Fitting an antibody to a fungal TUDOR domain protein

The surface this antibody Fv covers is a long loop, with neighbouring strands and a short helical turn, on the hypervirulence associated protein TUDOR domain-containing protein from Agaricomycetes.

Target sequence: MEIMVEYKKGDHVEYRPIAKGSDNVSHSTGEITNVTEEGGQTKYTIRNDNTGKETTYQPPNIVGRT

Starting antibody: VH: QVQLVQSGAEVKKPGASVKVSCKASGYTFTYYPLNWMRQAPGQGLEWMGWIHKGYGLTDYADKFQGRVTFTLDTSISTAYMELSRLRSDDTAVYYCAREITTAEKRSYWGQGTLVTVSS VL: DVVMTQSPLSLPVTLGQPASISCRSSQSLLLDDEFNTLHWYLQKPGQSPQLLIYKASKRASGVPDRFSGSGSGTDFTLKISRVEAEDVGVYYCMQSLHPPITFGQGTKLEIK

Predicted starting complex, target first:
């Protein structure tokens, strides 16, 4: 089990929309609007601060609370 | 201060392996991915892959799949890149680099490690 | 892989004059209609690359305002309003949207 940081609905976060393979410099910010469990995996729906678009992410996508 | 300090230059023969270290300080080591790049003499930059050990994630560029391994020793905040079955066109400066955050707005690259592969 | 094409590859410039570097990508670098995942690095002689511009137009910390970036999608430009001696080196654009990360060939800026 890797170290896991838990987030909750209402948390404002910095996140990496591209979790895998490269993104040293491109993060977004947004608010967690939902937390769900799917197949034993926690997932976070985040509303992007700039676009208002909601997208569901996995824990490795989140950099930290802001 | 965030710093990445790499191991010293290496000279290797074809067929050998090399392991380059990258020691991190000034941040929570396991929270940020590390990328590895290389640059052959007089050439441009080439991405080799990255590792985020806190989540067990590793991705290697297809060109290096099967020859490269990224590992971490979190007790000493050090990342390693091992490249096996070396050949002369692996001669390059190898760099580690840490993910930027919006608060920092600056890049953090190691100083580079020259690996020379000669017969 | 996404091909990043820089122009020119060699850029001799007189001190105090402007400089401009083009970068074109083989695929759009716009992420989710939010920002472009295109970044500019400078590698000064004998040094590691350093970030100049991220997300096409944002200056990295400590980067003078004579550096600016523009463009969207597939066409991007880095401009230096007044070239100084410390600006000598090789400039690279980099895309980080489509694995693997790819770089342009580099533009060598020299003082003539």
């Amino acid at each position: 089990m890797e170290i896991m940081v838990e987030y909750k609905k209402g948390d404002h976060v910095e996140y990496r929309p591209i979790a895998k393979g490269s993104d040293n410099v491109s993060h977004s910010t947004g608010e967690i609007t939902n937390v769900t469990e799917e197949g034993g995996q926690t997932k976070y729906t985040i509303r992007n601060d700039n676009t208002g678009k909601e997208t569901t992410y996995q824990p490795p996508n989140i950099v930290g609370r802001t | 201060q965030v710093q990445l300090v790499q191991s010293g230059a290496e000279v290797k023969k074809p067929g050998a392996s090399v392991k380059v270290s990258c020691k991190a300080s000034g941040y929570t080591f396991t929270y940020y991915p590390l990328n590895w790049m290389r640059q052959a003499p007089g050439q441009g930059l080439e991405w080799m892959g990255w590792i985020h050990k806190g989540y067990g994630l590793t991705d290697y560029a297809d060109k290096f799949q099967g020859r490269v391994t990224f590992t971490l020793d979190t007790s000493i905040s050090t990342a390693y890149m091992e490249l096996s079955r070396l050949r002369s066109d692996d001669t390059a400066v190898y760099y580690c680099a840490r993910e930027i955050t919006t608060a920092e707005k600056r890049s953090y690259w190691g100083q580079g490690t020259l690996v020379t592969v000669s017969s | 892989d996404v091909v990043m094409t820089q122009s020119p590859l060699s850029l001799p410039v007189t001190l105090g004059q402007p400089a401009s570097i083009s970068c074109r990508s083989s695929q759009s670098l716009l992420l989710d209609d939010e920002f472009n995942t295109l970044h500019w690095y400078l590698q000064k002689p004998g040094q590691s690359p350093q970030l100049l511009i991220y997300k096409a137009s944002k200056r990295a910390s400590g980067v003078p305002d004579r550096f600016s970036g523009s463009g969207s999608g597939t066409d991007f430009t880095l401009k230096i309003s007044r070239v100084e001696a410390e600006d000598v080196g090789v400039y690279y654009c980099m895309q980080s949207l489509h694995p693997p990360i790819t770089f342009g060939q580099g533009t060598k800026l020299e003082i003539k």

Antibody residues are marked heavy or light and numbered sequentially along each chain; all others belong to the target. Every structure and outcome here is computed, and none is confirmed by experiment. Each trial mutates the baseline, the best design so far.

1. Problem: Is the variant with heavy L57I, heavy E99V and light K55R predicted to improve on the baseline? Solution: No, it is a step backward. In the baseline, heavy E99 forms a salt bridge with R16 and a hydrogen bond with H27, heavy L57 rests on P60, and light K55 bonds to the H27 backbone. The variant cannot be placed reliably, but losing the charge beside R16 is a plausible cause.

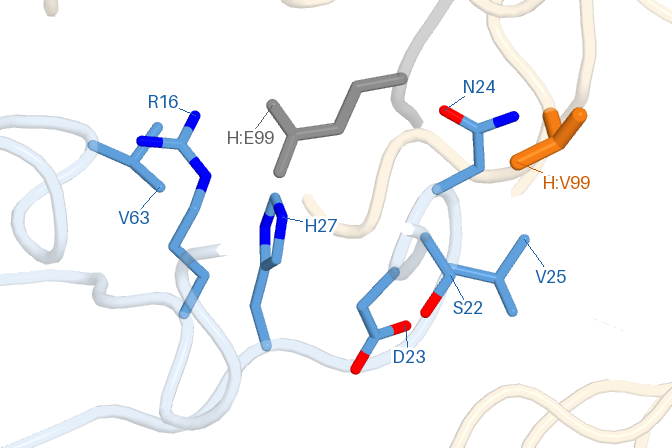
Heavy E99V overlaid on the baseline pose near R16, N24 and H27, with the old side chain gray, the new one orange and target residues blue. The close-ups each come from a single predicted structure, whose polar contacts are dashed; the text counts only contacts that most of the models share.

2. Problem: What happens to affinity with heavy E99Y and light F35T? Solution: Predicted affinity falls. Tyrosine cannot replace the salt bridge to R16, and threonine lacks the ring that light F35 lays against S26 and H27. Either loss could matter, though the new contacts are uncertain.

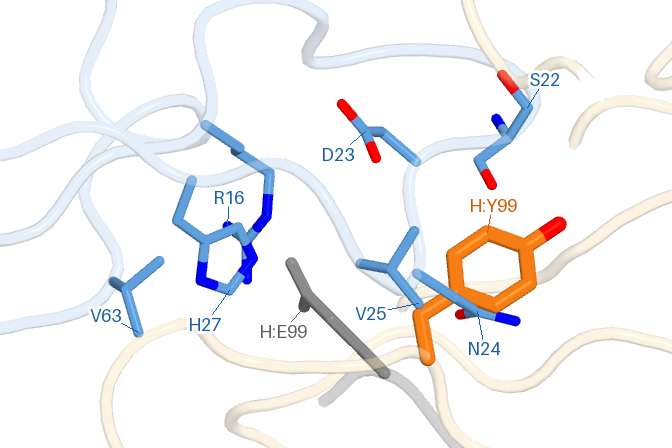
Heavy E99Y overlaid on the baseline pose near R16, N24 and H27.

3. Problem: Do heavy W50N, light E34H and light I101N help engage the target? Solution: No, they are predicted to be detrimental. Heavy W50 covers K20, G21 and S22, light E34 hydrogen-bonds to S28, N48 and N50, and light I101 grazes S22. No dependable pose emerges, so disrupted packing and bonding are only inferred.

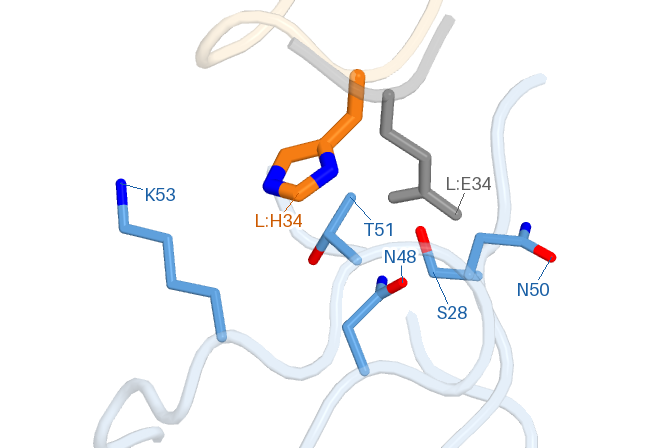
Light E34H overlaid on the baseline pose near S28, N48 and N50.

4. Problem: Is pairing heavy T102L with light S96D expected to be an improvement? Solution: Yes, a large one, and both mutations enter the baseline. Light S96 hydrogen-bonds to D23, whereas the aspartate bonds to S26 and the backbone of N24, V25 and S26. A carboxylate suits a loop presenting backbone NH groups. Heavy L102 gives up a side-chain bond to E14, keeps the backbone bond, and adds packing on H27 and S28. This trial cannot divide the credit.

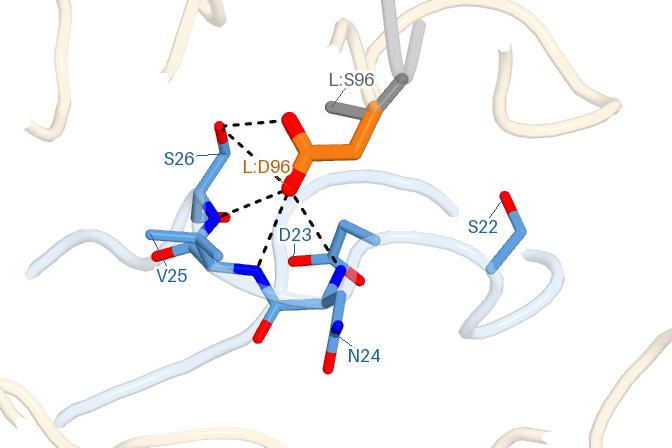
Light S96D beside the target loop from S22 to S26.

5. Problem: How does affinity respond to light E34Y and light H39K? Solution: Predicted affinity falls sharply. The original residues hydrogen-bond to the target, light E34 to S28, N48 and N50, and light H39 to S26. A bulky ring and a long cation may fit these polar sites poorly, but the variant's placement is too uncertain to tell.

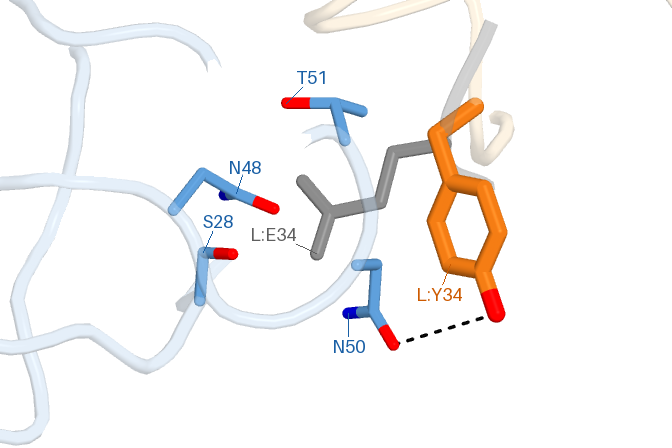
Light E34Y near S28, N48, N50 and T51.

6. Problem: Can light L97V be regarded as beneficial? Solution: No, it is computed to be inconsequential and is not kept. Both side chains lie against I18, so the shorter one apparently suffices. Elsewhere, heavy Y31 gains contact with I3.

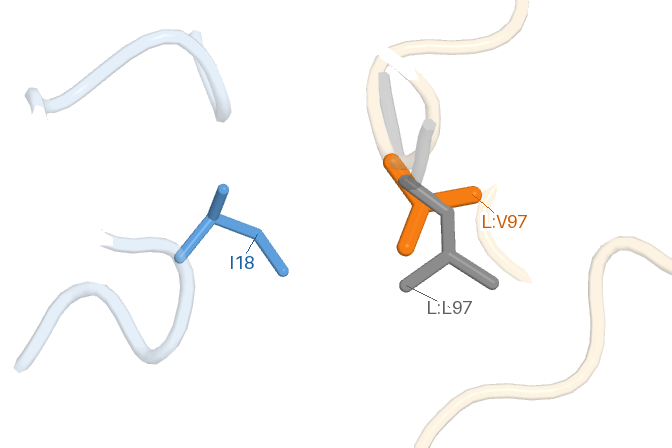
Light L97V beside I18.

7. Problem: Are heavy Y55F, heavy I100F and light P99F predicted to improve on the baseline? Solution: Yes, and all are carried forward. Heavy F55 keeps P59 and P60 but leaves M4. Heavy F100 stays on V25 and adds a backbone hydrogen bond to H27, while light F99 meets S22 as the proline does. Heavy P33 loses contact with R16. These mixed changes single out no cause.

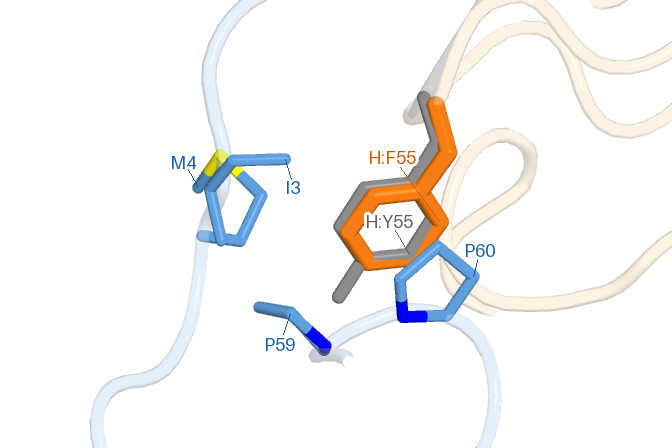
Heavy Y55F near M4, P59 and P60.

8. Problem: What happens to affinity with heavy Y31I, heavy F100T and light I101N? Solution: Predicted affinity holds steady, and the baseline stays. Heavy T100 still touches V25 but loses the H27 bond, heavy I31 drops the tyrosine's marginal contacts, and light N101 only brushes S22, where isoleucine packs against S22 and N24. A new salt bridge from light D32 to target K53 may compensate.

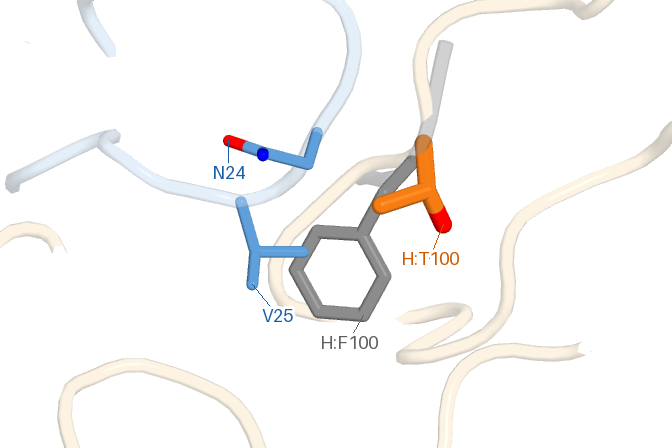
Heavy F100T beside N24 and V25.

9. Problem: Are heavy T30W, heavy Y31F and heavy L57V beneficial for binding? Solution: No, they are modelled as detrimental. Heavy W30 newly reaches E2 and I3, heavy F31 settles on V5, and heavy V57, like the leucine, skims P60. However, heavy F100 loses its backbone bond to H27, so extra contact at the rim may come at the centre's expense.

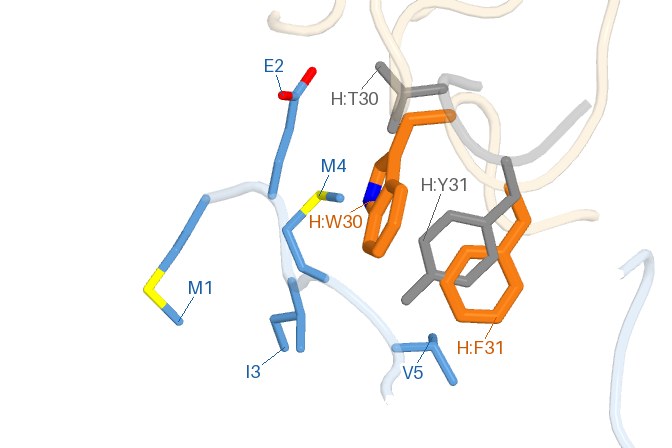
Heavy Y31F and heavy T30W near E2, I3 and V5.

10. Problem: Is heavy K53P predicted to be an improvement? Solution: Yes, and it joins the baseline. Neither side chain makes lasting contact with the target, yet new packing appears between heavy Y32 and V63, heavy P33 and R16, and light M94 and N24. Proline restricts the backbone and may hold CDR-H2 in a shape that seats the antibody better.

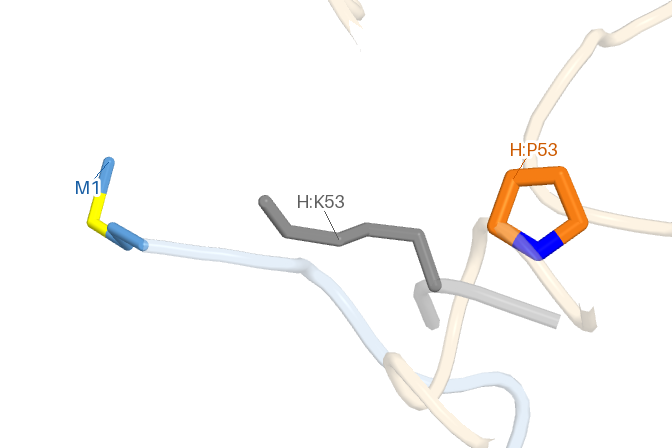
Heavy K53P with target M1.

11. Problem: What does light D96N do to affinity? Solution: Predicted affinity falls steeply. Asparagine bonds to D23 and S26 but loses the aspartate's hold on the V25 and S26 backbone. Light F35 also leaves H27, and light M94 leaves N24. The two side chains are similar in size, so this site probably needs a charged hydrogen-bond acceptor, which the original serine also fails to supply.

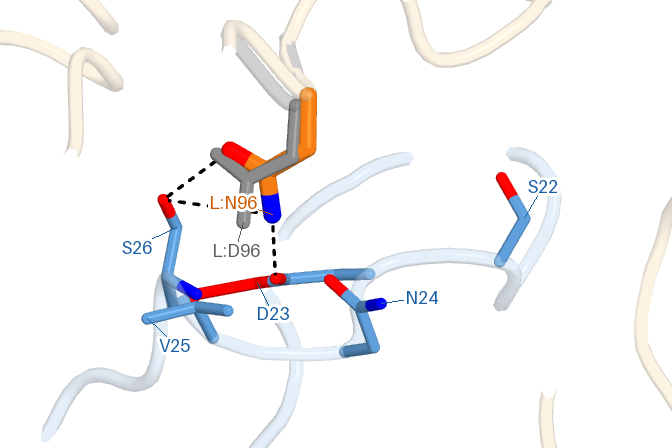
Light D96N beside D23, N24, V25 and S26.

12. Problem: Do light L31Y, light T37Y and light L97V help engage the target? Solution: No, they are predicted to be detrimental. Each position keeps its partners: P17 and I18, S26, and I18, respectively. But light F35 shifts from S26 and H27 to N50, and heavy E99 loses packing on R16. Since light L97V alone is neutral in trial 6, crowding by one or both tyrosines is the likelier explanation.

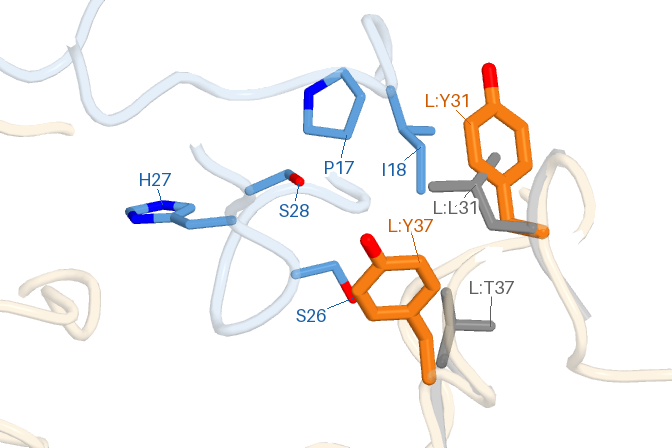
Light T37Y and light L31Y near P17, I18 and S26.

13. Problem: Is heavy F55Y expected to improve on the baseline? Solution: No, it is roughly equal, so phenylalanine stays. Either ring covers M4, P59 and P60. The hydroxyl seems unimportant, suggesting that the gain in trial 7 owes more to the other mutations.

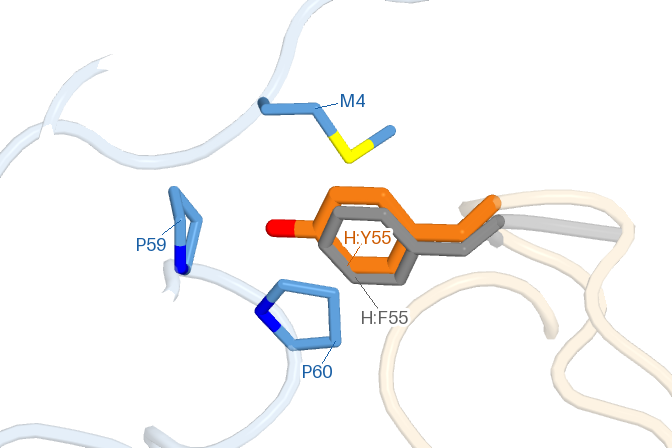
Heavy F55Y near M4, P59 and P60.

14. Problem: How does affinity respond to heavy F55Y, heavy L102I and light D96N? Solution: Predicted affinity drops greatly. Heavy Y55 keeps P59 and P60 but loses M4, while heavy I102 retains E14 and H27 and adds S28. Light N96 again forfeits the bonds to the V25 and S26 backbone, and trial 11 suggests that this mutation is enough to explain the drop.

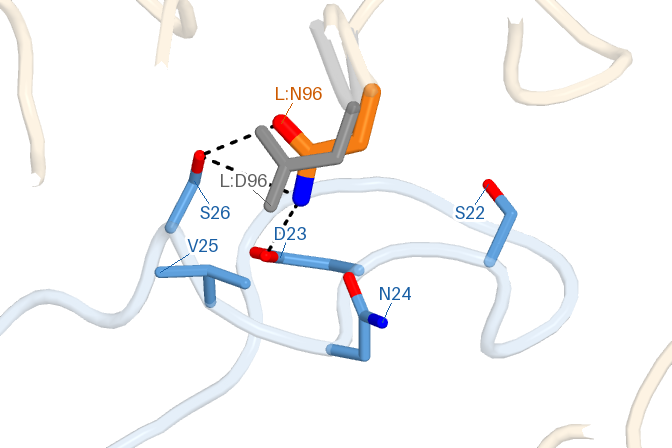
Light D96N beside the target loop from S22 to S26.

15. Problem: Can heavy Y31R, heavy D59K and light I101P be regarded as beneficial? Solution: No, they are computed to be detrimental. Heavy R31 gains a hydrogen bond to the V63 backbone, and light P101, like the isoleucine, only grazes S22 and N24. Heavy D59K removes a salt bridge with K20 and puts a like charge nearby, which plausibly outweighs the gain.

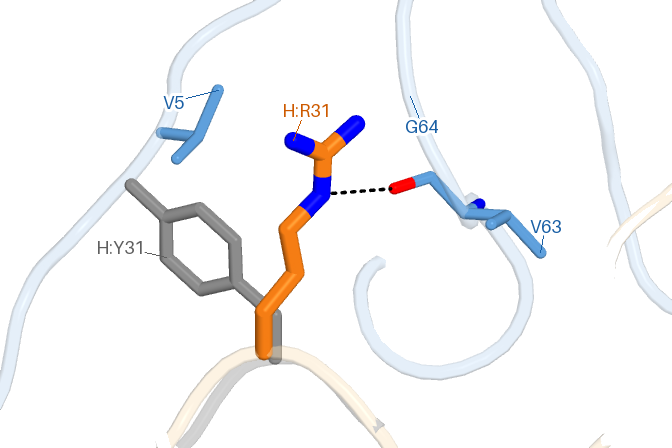
Heavy Y31R near V5, V63 and G64.

The best design overall carries heavy K53P, Y55F, I100F and T102L with light S96D and P99F, and is predicted to bind far better than the start.

Final antibody: VH: QVQLVQSGAEVKKPGASVKVSCKASGYTFTYYPLNWMRQAPGQGLEWMGWIHPGFGLTDYADKFQGRVTFTLDTSISTAYMELSRLRSDDTAVYYCAREFTLAEKRSYWGQGTLVTVSS VL: DVVMTQSPLSLPVTLGQPASISCRSSQSLLLDDEFNTLHWYLQKPGQSPQLLIYKASKRASGVPDRFSGSGSGTDFTLKISRVEAEDVGVYYCMQDLHFPITFGQGTKLEIK

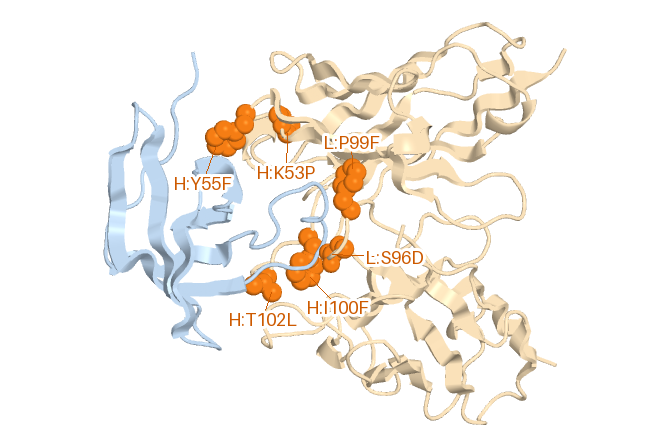
The final complex, with the target pale blue, the antibody pale orange and side chains that differ from the start as orange spheres.

The predictions favor a binder that grips the target from N24 to H27. The clearest preference is for aspartate at light 96, facing the loop backbone, where even asparagine is costly. Combined mutations suggest, less firmly, keeping acids at heavy 99 for R16, heavy 59 for K20 and light 34 for S28, N48 and N50, along with the rings of heavy W50, light F35 and light H39.

Around this core, the favored design has proline at heavy 53, leucine at heavy 102 against E14 and H27, and phenylalanine at heavy 100 over V25, though threonine there appears tolerable. Heavy 55 accepts phenylalanine or tyrosine, and light 97 leucine or valine. The predictions argue against removing or reversing those acidic charges, and against added bulk that disturbs the contacts with S26 and H27.